The target is a bacterial DUF3990 domain-containing protein.

Target sequence: MGKITLYHGTPNKVVTPTYGLGDLKDVVENQGKLFDFVAQTYPDKDTKDFIQTYMLSKTRKSIDEAKAYVNTMDARALWDYFIETENYVLKSGKAMKGFMPDWLGEFYAYYQWYFNMPSAEVVKKVPIDFLMKAYYGLHDLDLDLAVKKVGETE

Starting minibinder sequence: MEELRRLFAEVERLAPRSPRAEEEAPKVAKKREVLRALEAGGAPPPAVRIVRNSLRRRLRVVAFRLQ

Here is the predicted structure of the unmutated complex.
């Protein structure tokens, strides 16, 4: 049956520099699709390294800042844009399996939006290794509940 | 750009006859917003190319679904 609700309909924070509530679902889903696309397409490459690098990237920063031309790119377009403009080269390693990469993409995007925090700071505050372990206890929760639970613990 | 205009026009022609029009309408509206933002300028050249290609691809899917 999956999650009942991807996000809690928190009112748009008009004074925030990030994208609004009306775009939240699309951005969250698209970040999950991007992480899943990379993991599925490149099974011999390090998905974790990609996620860590991407969360610190100019591409992700543009999404945080609601740049229209990046926030409406689909996962394939975002990947092409990231590779072309930031010269990222996937490192040899192991791809993440199952739903984990999708979930991480969704979690980080929702966290960024809910706490109005730049993604570069989100990934430092909530390290990917922590989330990979916490995934097994959090992935069945609605996304908003999972984000709030993590954000309430230091 | 003329190909994107043709695709938008095709979608508008198909929508009144389609049982999926209500489902597809928000997707089309969002794509119009992206196109307007692209035309307003300020996007780096790779973003312009990549976004235009993505819009074309997605509008073709919309047109197919409206048939």
């Amino acid at each position: 049956m999956g999650k009942i609700t991807l996000y809690h309909g928190t009112p748009n924070k008009v004074v925030t520099p990030t994208y609004g509530l009306g775009d939240l679902k699309d951005v969250v889903e698209n970040q999950g699709k991007l992480f899943d696309f990379v993991a599925q397409t490149y099974p011999d490459k390090d998905t974790k390294d990609f996620i860590q690098t991407y969360m610190l990237s100019k591409t992700r920063k543009s999404i945080d800042e609601a740049k229209a031309y990046v926030n409406t790119m689909d996962a394939r377009a975002l990947w092409d844009y990231f590779i072309e403009t930031e010269n990222y080269v996937l490192k040899s390693g192991k791809a993440m399996k199952g739903f984990m990469p999708d979930w991480l993409g969704e979690f980080y995007a929702y966290y960024q939006w809910y706490f109005n925090m730049p993604s570069a700071e989100v990934v430092k505050k909530v390290p990917i290794d922590f989330l990979m372990k916490a995934y097994y206890g959090l992935h069945d929760l609605d996304l908003d509940l999972a984000v709030k639970k993590v954000g309430e613990t230091e | 750009m003329e190909e994107l205009r043709r695709l938008f026009a095709e979608v508008e022609r198909l929508a009144p006859r389609s049982p999926r029009a209500e489902e597809e309408a928000p997707k089309v509206a969002k794509k119009r917003e992206v196109l307007r933002a692209l035309e307003a300028g300020g996007a780096p050249p790779p973003a312009v190319r990549i976004v235009r290609n993505s819009l074309r691809r997605r509008l073709r899917v919309v047109a197919f679904r409206l048939q």

All structures and changes in binding described here are computed predictions rather than measurements.

The first mutant carries S54A and R57K, both in helix 3 of the binder. Ser54 only grazes target Asp74 and Ala77, while Arg57 forms a salt bridge with Asp74. The predicted consequence of the pair is that binding worsens. The mutant cannot be placed reliably on the target. Lysine keeps the charge but may bridge less well than arginine, although either edit could be responsible. The starting design remains the current lead.

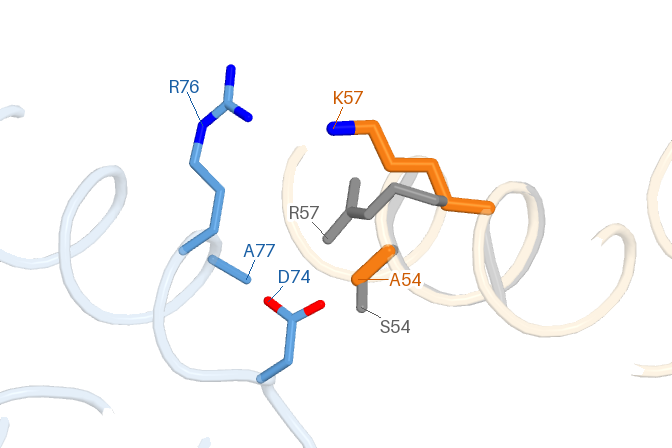
R57K and S54A, laid onto the earlier design's pose, with old side chains in gray, new ones in orange and target Asp74, Arg76 and Ala77 in blue. Each close-up shows one of several predicted models, with close polar atoms joined by dashes; the text goes by what most predictions agree on, which may be fewer bonds.

The next mutant combines V34A in helix 2 with N53R in helix 3. Val34 rests against target Thr72, and Asn53 has no lasting partner. Together the edits improve predicted binding. Ala34 still meets Thr72, and Arg53 forms a salt bridge with target Asp80. The added charge pair is a plausible cause, though neither edit is tested alone. Both are carried forward.

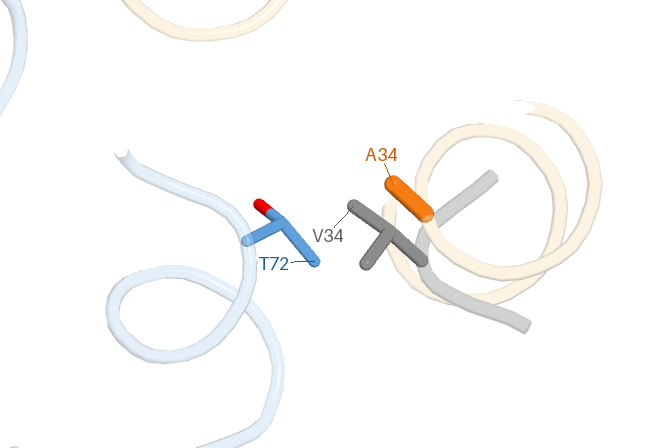
V34A beside target Thr72.

A34Q and G42A alter the alanine against target Thr72 and a binder loop glycine that brushes target Tyr69. Carrying both, the binder is predicted to interact far more weakly than the current lead does. No dependable bound arrangement emerges. Glutamine may be too long for a site that accepts alanine and valine, or the loop may need the backbone freedom of glycine. Neither edit is kept.

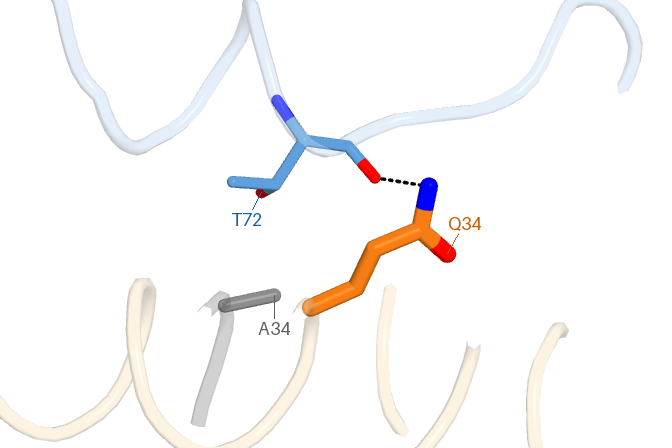
A34Q beside target Thr72.

R58P replaces a helix 3 arginine that hydrogen-bonds to the backbone of target Thr72 and lies against Asp74. Against the target, this mutant is predicted to perform far worse than the current lead and is dropped. Its placement is uncertain. Proline lacks a backbone amide hydrogen and a polar side chain, so it probably distorts the helix while also giving up the hydrogen bond.

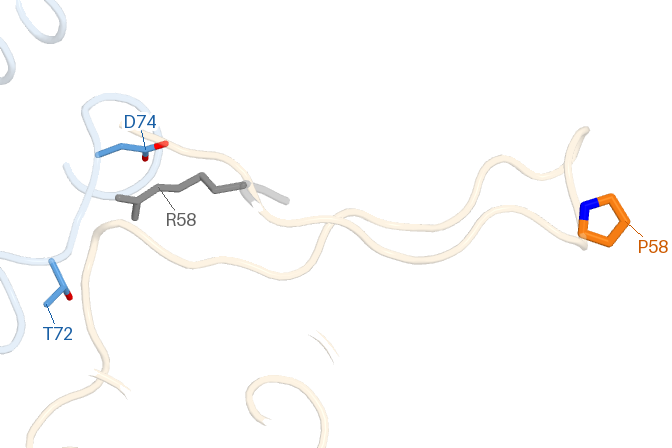
R58P, laid onto the earlier design's pose, with target Thr72 and Asp74.

E33R reverses the charge of a helix 2 glutamate that makes no persistent contact with the target. For this mutant, computed binding is much higher. Arg33 only skims target Asp26 and Thr72. Elsewhere, binder Ala37 comes to rest on target Ala68, while binder Ala34 and Arg57 stop packing against target Thr72 and Arg76, respectively. These contacts hardly account for so large a gain. A likely reason is electrostatic, since a positive side chain should suit the neighborhood of Asp26 better than a negative one. E33R joins the current lead.

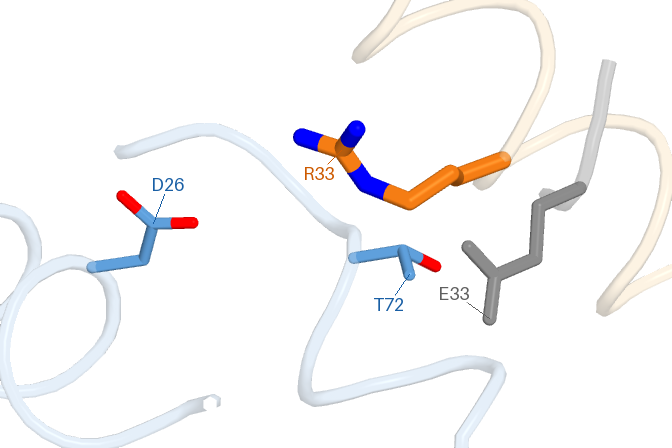
E33R with target Asp26 and Thr72.

A47L enlarges a helix 3 alanine that sits against target Tyr69 and Tyr81. The modelled consequence is that binding worsens sharply. No trustworthy complex is obtained, but a methyl group plausibly lets the helix approach the tyrosine rings closely, whereas leucine would hold it away. Ala47 stays.

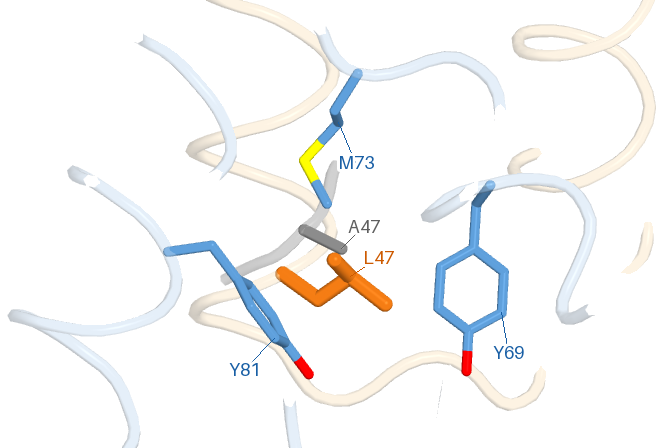
A47L among target Tyr69, Met73 and Tyr81.

P46R and S54M both fall in helix 3, where Pro46 touches target Thr85 and Ser54 scarcely reaches Asp74 and Ala77. The pair improves predicted binding. Arg46 lies along target Tyr81, Glu84 and Thr85, and Met54 covers target Met73, Asp74 and Ala77. Binder Ala34 returns to Thr72, and binder Arg57 bridges to Asp74 and leans on Arg76. The longer side chains probably fill space that was left open, though their shares cannot be separated. Both enter the current lead.

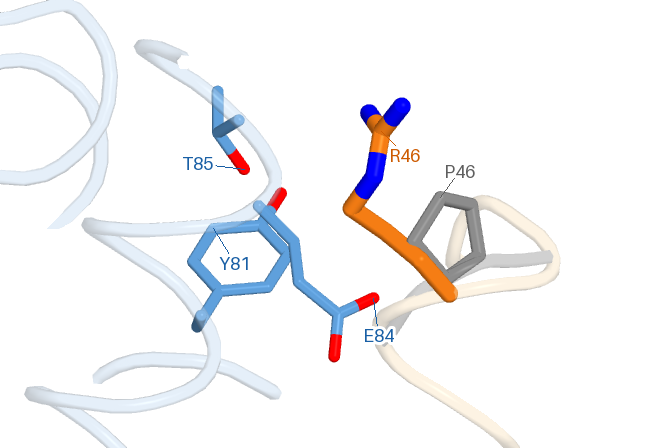
P46R with target Tyr81, Glu84 and Thr85.

A43L and P44V change adjacent binder loop residues that both rest on target Tyr69. With these edits, the binder forms a modelled interaction far weaker than that of the current lead. Its position on the target is unresolved. Added bulk at 43 or the loss of proline's rigidity at 44 could spoil the fit around the ring. Both edits are discarded.

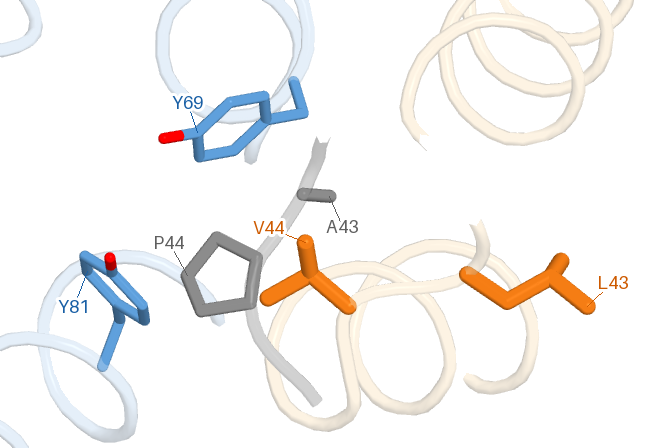
P44V and A43L, laid onto the earlier design's pose, with target Tyr69 and Tyr81.

A37Q and A43G replace the helix 2 alanine on target Ala68 and the loop alanine on target Tyr69. In the prediction, this mutant performs far worse than the current lead and is not retained. Gln37 finds no stable partner, and Gly43 hardly reaches Tyr69. Binder Arg46 and Arg53 gain salt bridges to target Glu84, and binder Ile50 meets target Met73, but these apparently cannot make up for the close fit of the alanines.

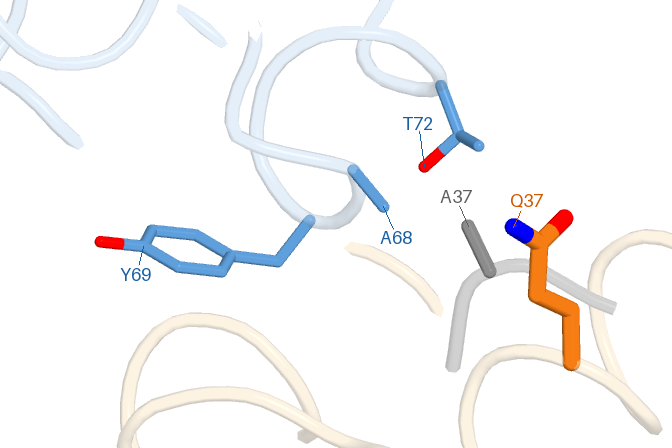
A37Q with target Ala68, Tyr69 and Thr72.

A47F and R57D lie in helix 3. Ala47 adjoins target Tyr69 and Tyr81, while Arg57 pairs with target Asp74 and lies against Arg76 despite their like charges. For this pair, predicted binding is much lower, and the current lead stands. Phe47 touches both tyrosines and target Met73, but Asp57 engages nothing consistently. Some contacts form elsewhere, while binder Ala37, Ile50 and Arg58 lose their packing against target Ala68, Asp80 and Asp74, respectively. The ring may shift the binder, and Asp74 may repel the new aspartate.

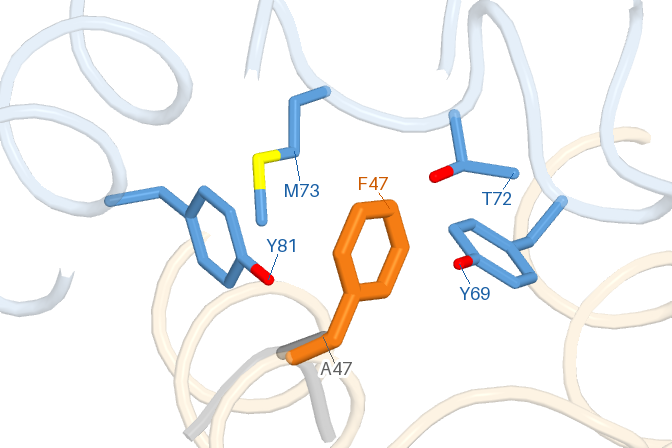
A47F among target Tyr69, Thr72, Met73 and Tyr81.

A47G removes the binder methyl group that meets target Tyr69 and Tyr81. Its computed consequence is that binding worsens greatly, so alanine is kept. No reliable placement results. Glycine would leave a gap and loosen the helix. Together with the leucine and phenylalanine mutants, this suggests a site sized closely to alanine.

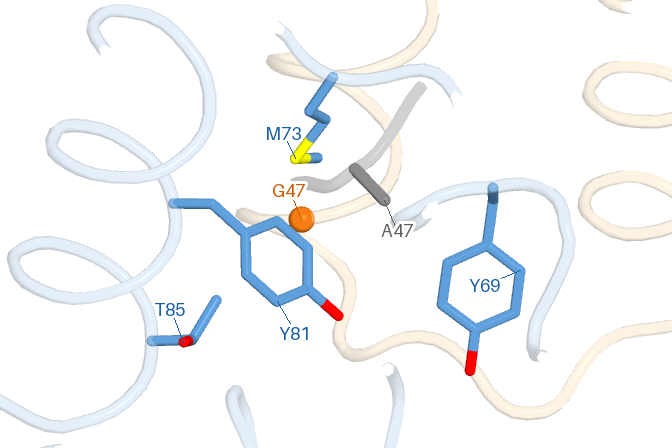
A47G with target Tyr69, Met73, Tyr81 and Thr85.

K30Y and I50H affect both contacting helices of the binder. Lys30 forms a salt bridge with target Asp26, and Ile50 nestles against target Ala77, Asp80 and Tyr81. The edits severely weaken predicted binding and are set aside. The bound geometry is uncertain, but tyrosine cannot supply the charge pair, and polar histidine is probably a poor substitute for a hydrophobic residue at the center of the interface.

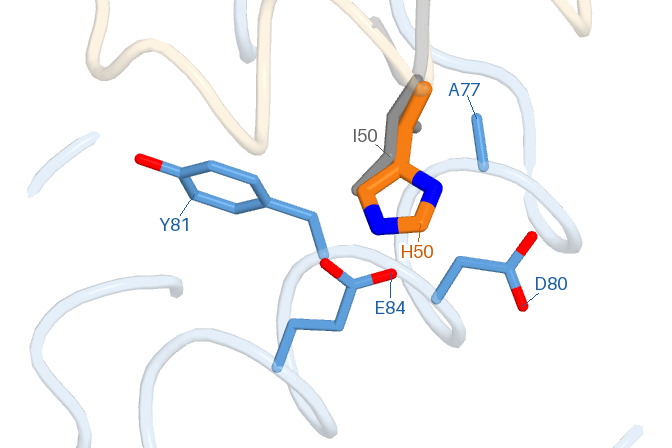
I50H, laid onto the earlier design's pose, with target Ala77, Asp80, Tyr81 and Glu84.

A43T and I50V enlarge the loop alanine on target Tyr69 and shorten the isoleucine on target Ala77, Asp80 and Tyr81. Carrying them, the binder is expected to interact far more weakly than the current lead, which is unchanged. The model settles on no clear arrangement. Branched threonine may crowd Tyr69, or valine may leave a cavity.

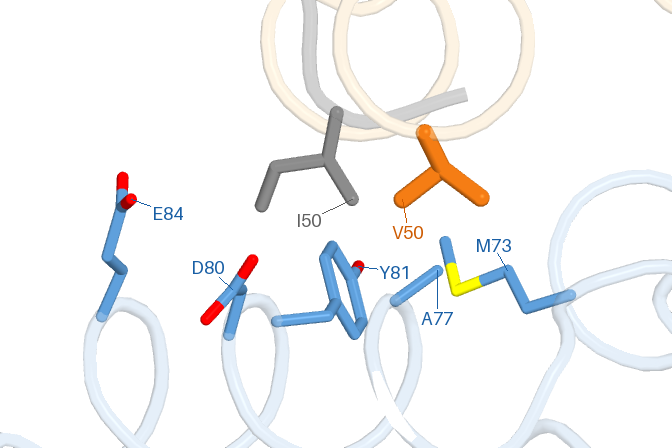
I50V, laid onto the earlier design's pose, with target Met73, Ala77, Asp80, Tyr81 and Glu84.

R58N replaces an arginine that, in the current lead, lies against target Asp74 and forms a salt bridge with it. This mutant is predicted to perform about on par with the current lead. Asn58 hydrogen-bonds to Asp74, which suggests that a neutral polar partner suffices and that the earlier proline cost more than a charge. Arg58 is retained.

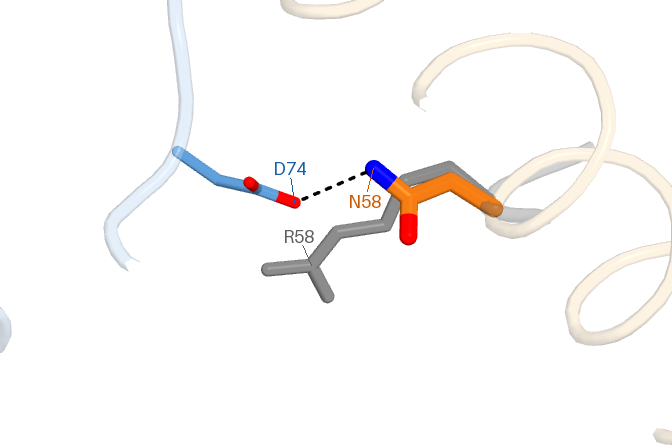
R58N beside target Asp74.

R46S and M54R alter the binder arginine along target Tyr81, Glu84 and Thr85 and the methionine over target Met73, Asp74 and Ala77. For this mutant, modelled binding is much lower. Ser46 makes only glancing contact. Arg54 bridges to Asp74 but sits near the positive target Arg76 and no longer covers Met73. Binder Arg57 loses its hold on Asp74 and Arg76, and binder Arg58 stops packing against Asp74. Crowded positive charge and lost packing may both contribute. Neither edit is kept.

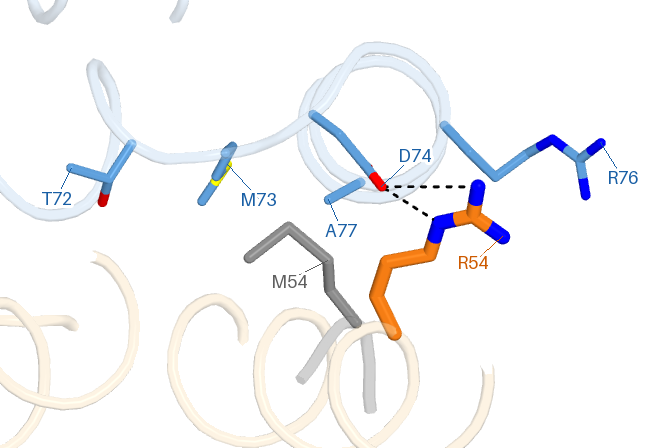
M54R with target Thr72, Met73, Asp74, Arg76 and Ala77.

L38F in helix 2 and G42F in the loop put aromatic rings at positions that only brush target Tyr69. The predicted consequence is that binding worsens steeply, and both are dropped. Phe38 settles against Tyr69, while Phe42 remains marginal. Binder Lys30, Arg33 and Ile50 gain contacts, but Ala37 leaves target Ala68 and Arg58 leaves target Asp74. The extra bulk may tilt the binder, or the loop may again suffer from losing its glycine.

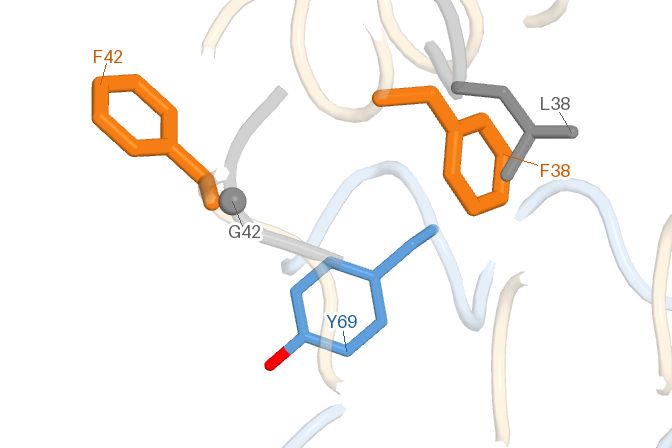
L38F and G42F around target Tyr69.

R46V shortens the helix 3 side chain that runs along target Tyr81, Glu84 and Thr85. The edit has essentially no effect on predicted binding. Val46 touches the same residues, and binder Arg53 gains a salt bridge to Glu84. Position 46 thus seems to contribute through packing and to need no charge. The current lead keeps Arg46.

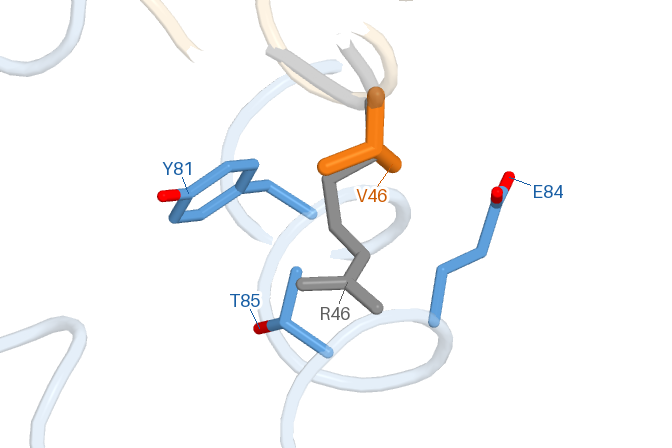
R46V with target Tyr81, Glu84 and Thr85.

E22A and R46L change a helix 2 glutamate with no regular target partner and the same arginine on Tyr81, Glu84 and Thr85. Carrying both, the binder forms a computed interaction far weaker than that of the current lead. Leu46 preserves the local packing, and binder Leu38 and Ile50 gain contacts. However, the salt bridges from binder Lys30 and Arg49 to target Asp26 and Glu84 disappear, as does the contact of binder Ala37 with Ala68. Since valine is tolerated at 46, the local contacts do not explain this shift, and neither edit can be singled out. Both are discarded.

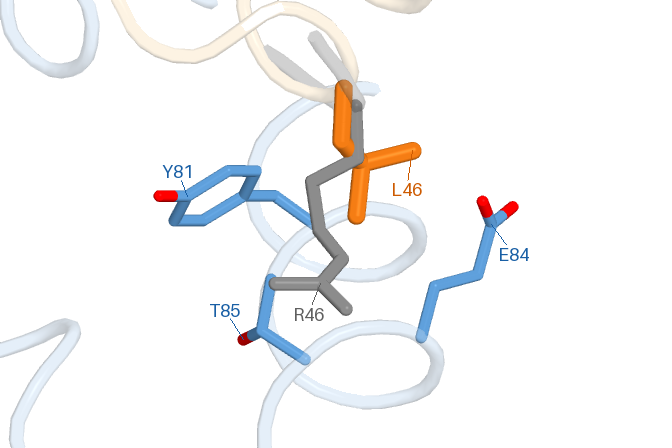
R46L with target Tyr81, Glu84 and Thr85.

The best design overall carries E33R, V34A, P46R, N53R and S54M. Its interface is modelled with confidence, and it is predicted to bind far better than the starting design.

Final sequence: MEELRRLFAEVERLAPRSPRAEEEAPKVAKKRRALRALEAGGAPPRAVRIVRRMLRRRLRVVAFRLQ

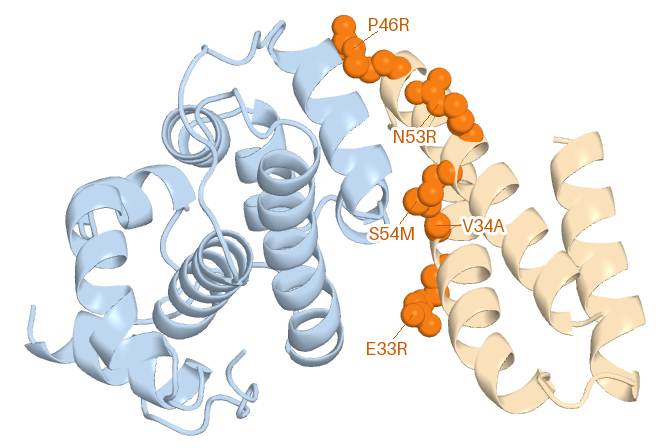
The whole final complex, with the target in pale blue, the binder in pale orange and side chains that differ from the start as orange spheres.

The predictions favor a binder that fits closely over target Tyr69, Met73, Ala77 and Tyr81. Helix 3 supplies most of this packing through alanine at 47, where both larger and smaller residues fare poorly, and the hydrophobic Ile50, Val51 and Met54. Arginine or valine serves at 46. The loop presents Ala43 and Pro44 to Tyr69, and helix 2 sets the small Ala34 and Ala37 against target Thr72 and Ala68.

Around this core, the predictions favor positive side chains facing the target's acids: binder Lys30 and Arg33 near Asp26, Arg49 at Glu84, Arg53 at Asp80, and Arg57 and Arg58 at Asp74, with asparagine an adequate alternative at 58. They disfavor glutamate at 33 and proline at 58. With the lesser certainty of paired edits, they also argue against added bulk in the loop and the facing side of helix 2, a shorter or polar residue at 50, an acid at 57, and further positive charge at 54 beside target Arg76.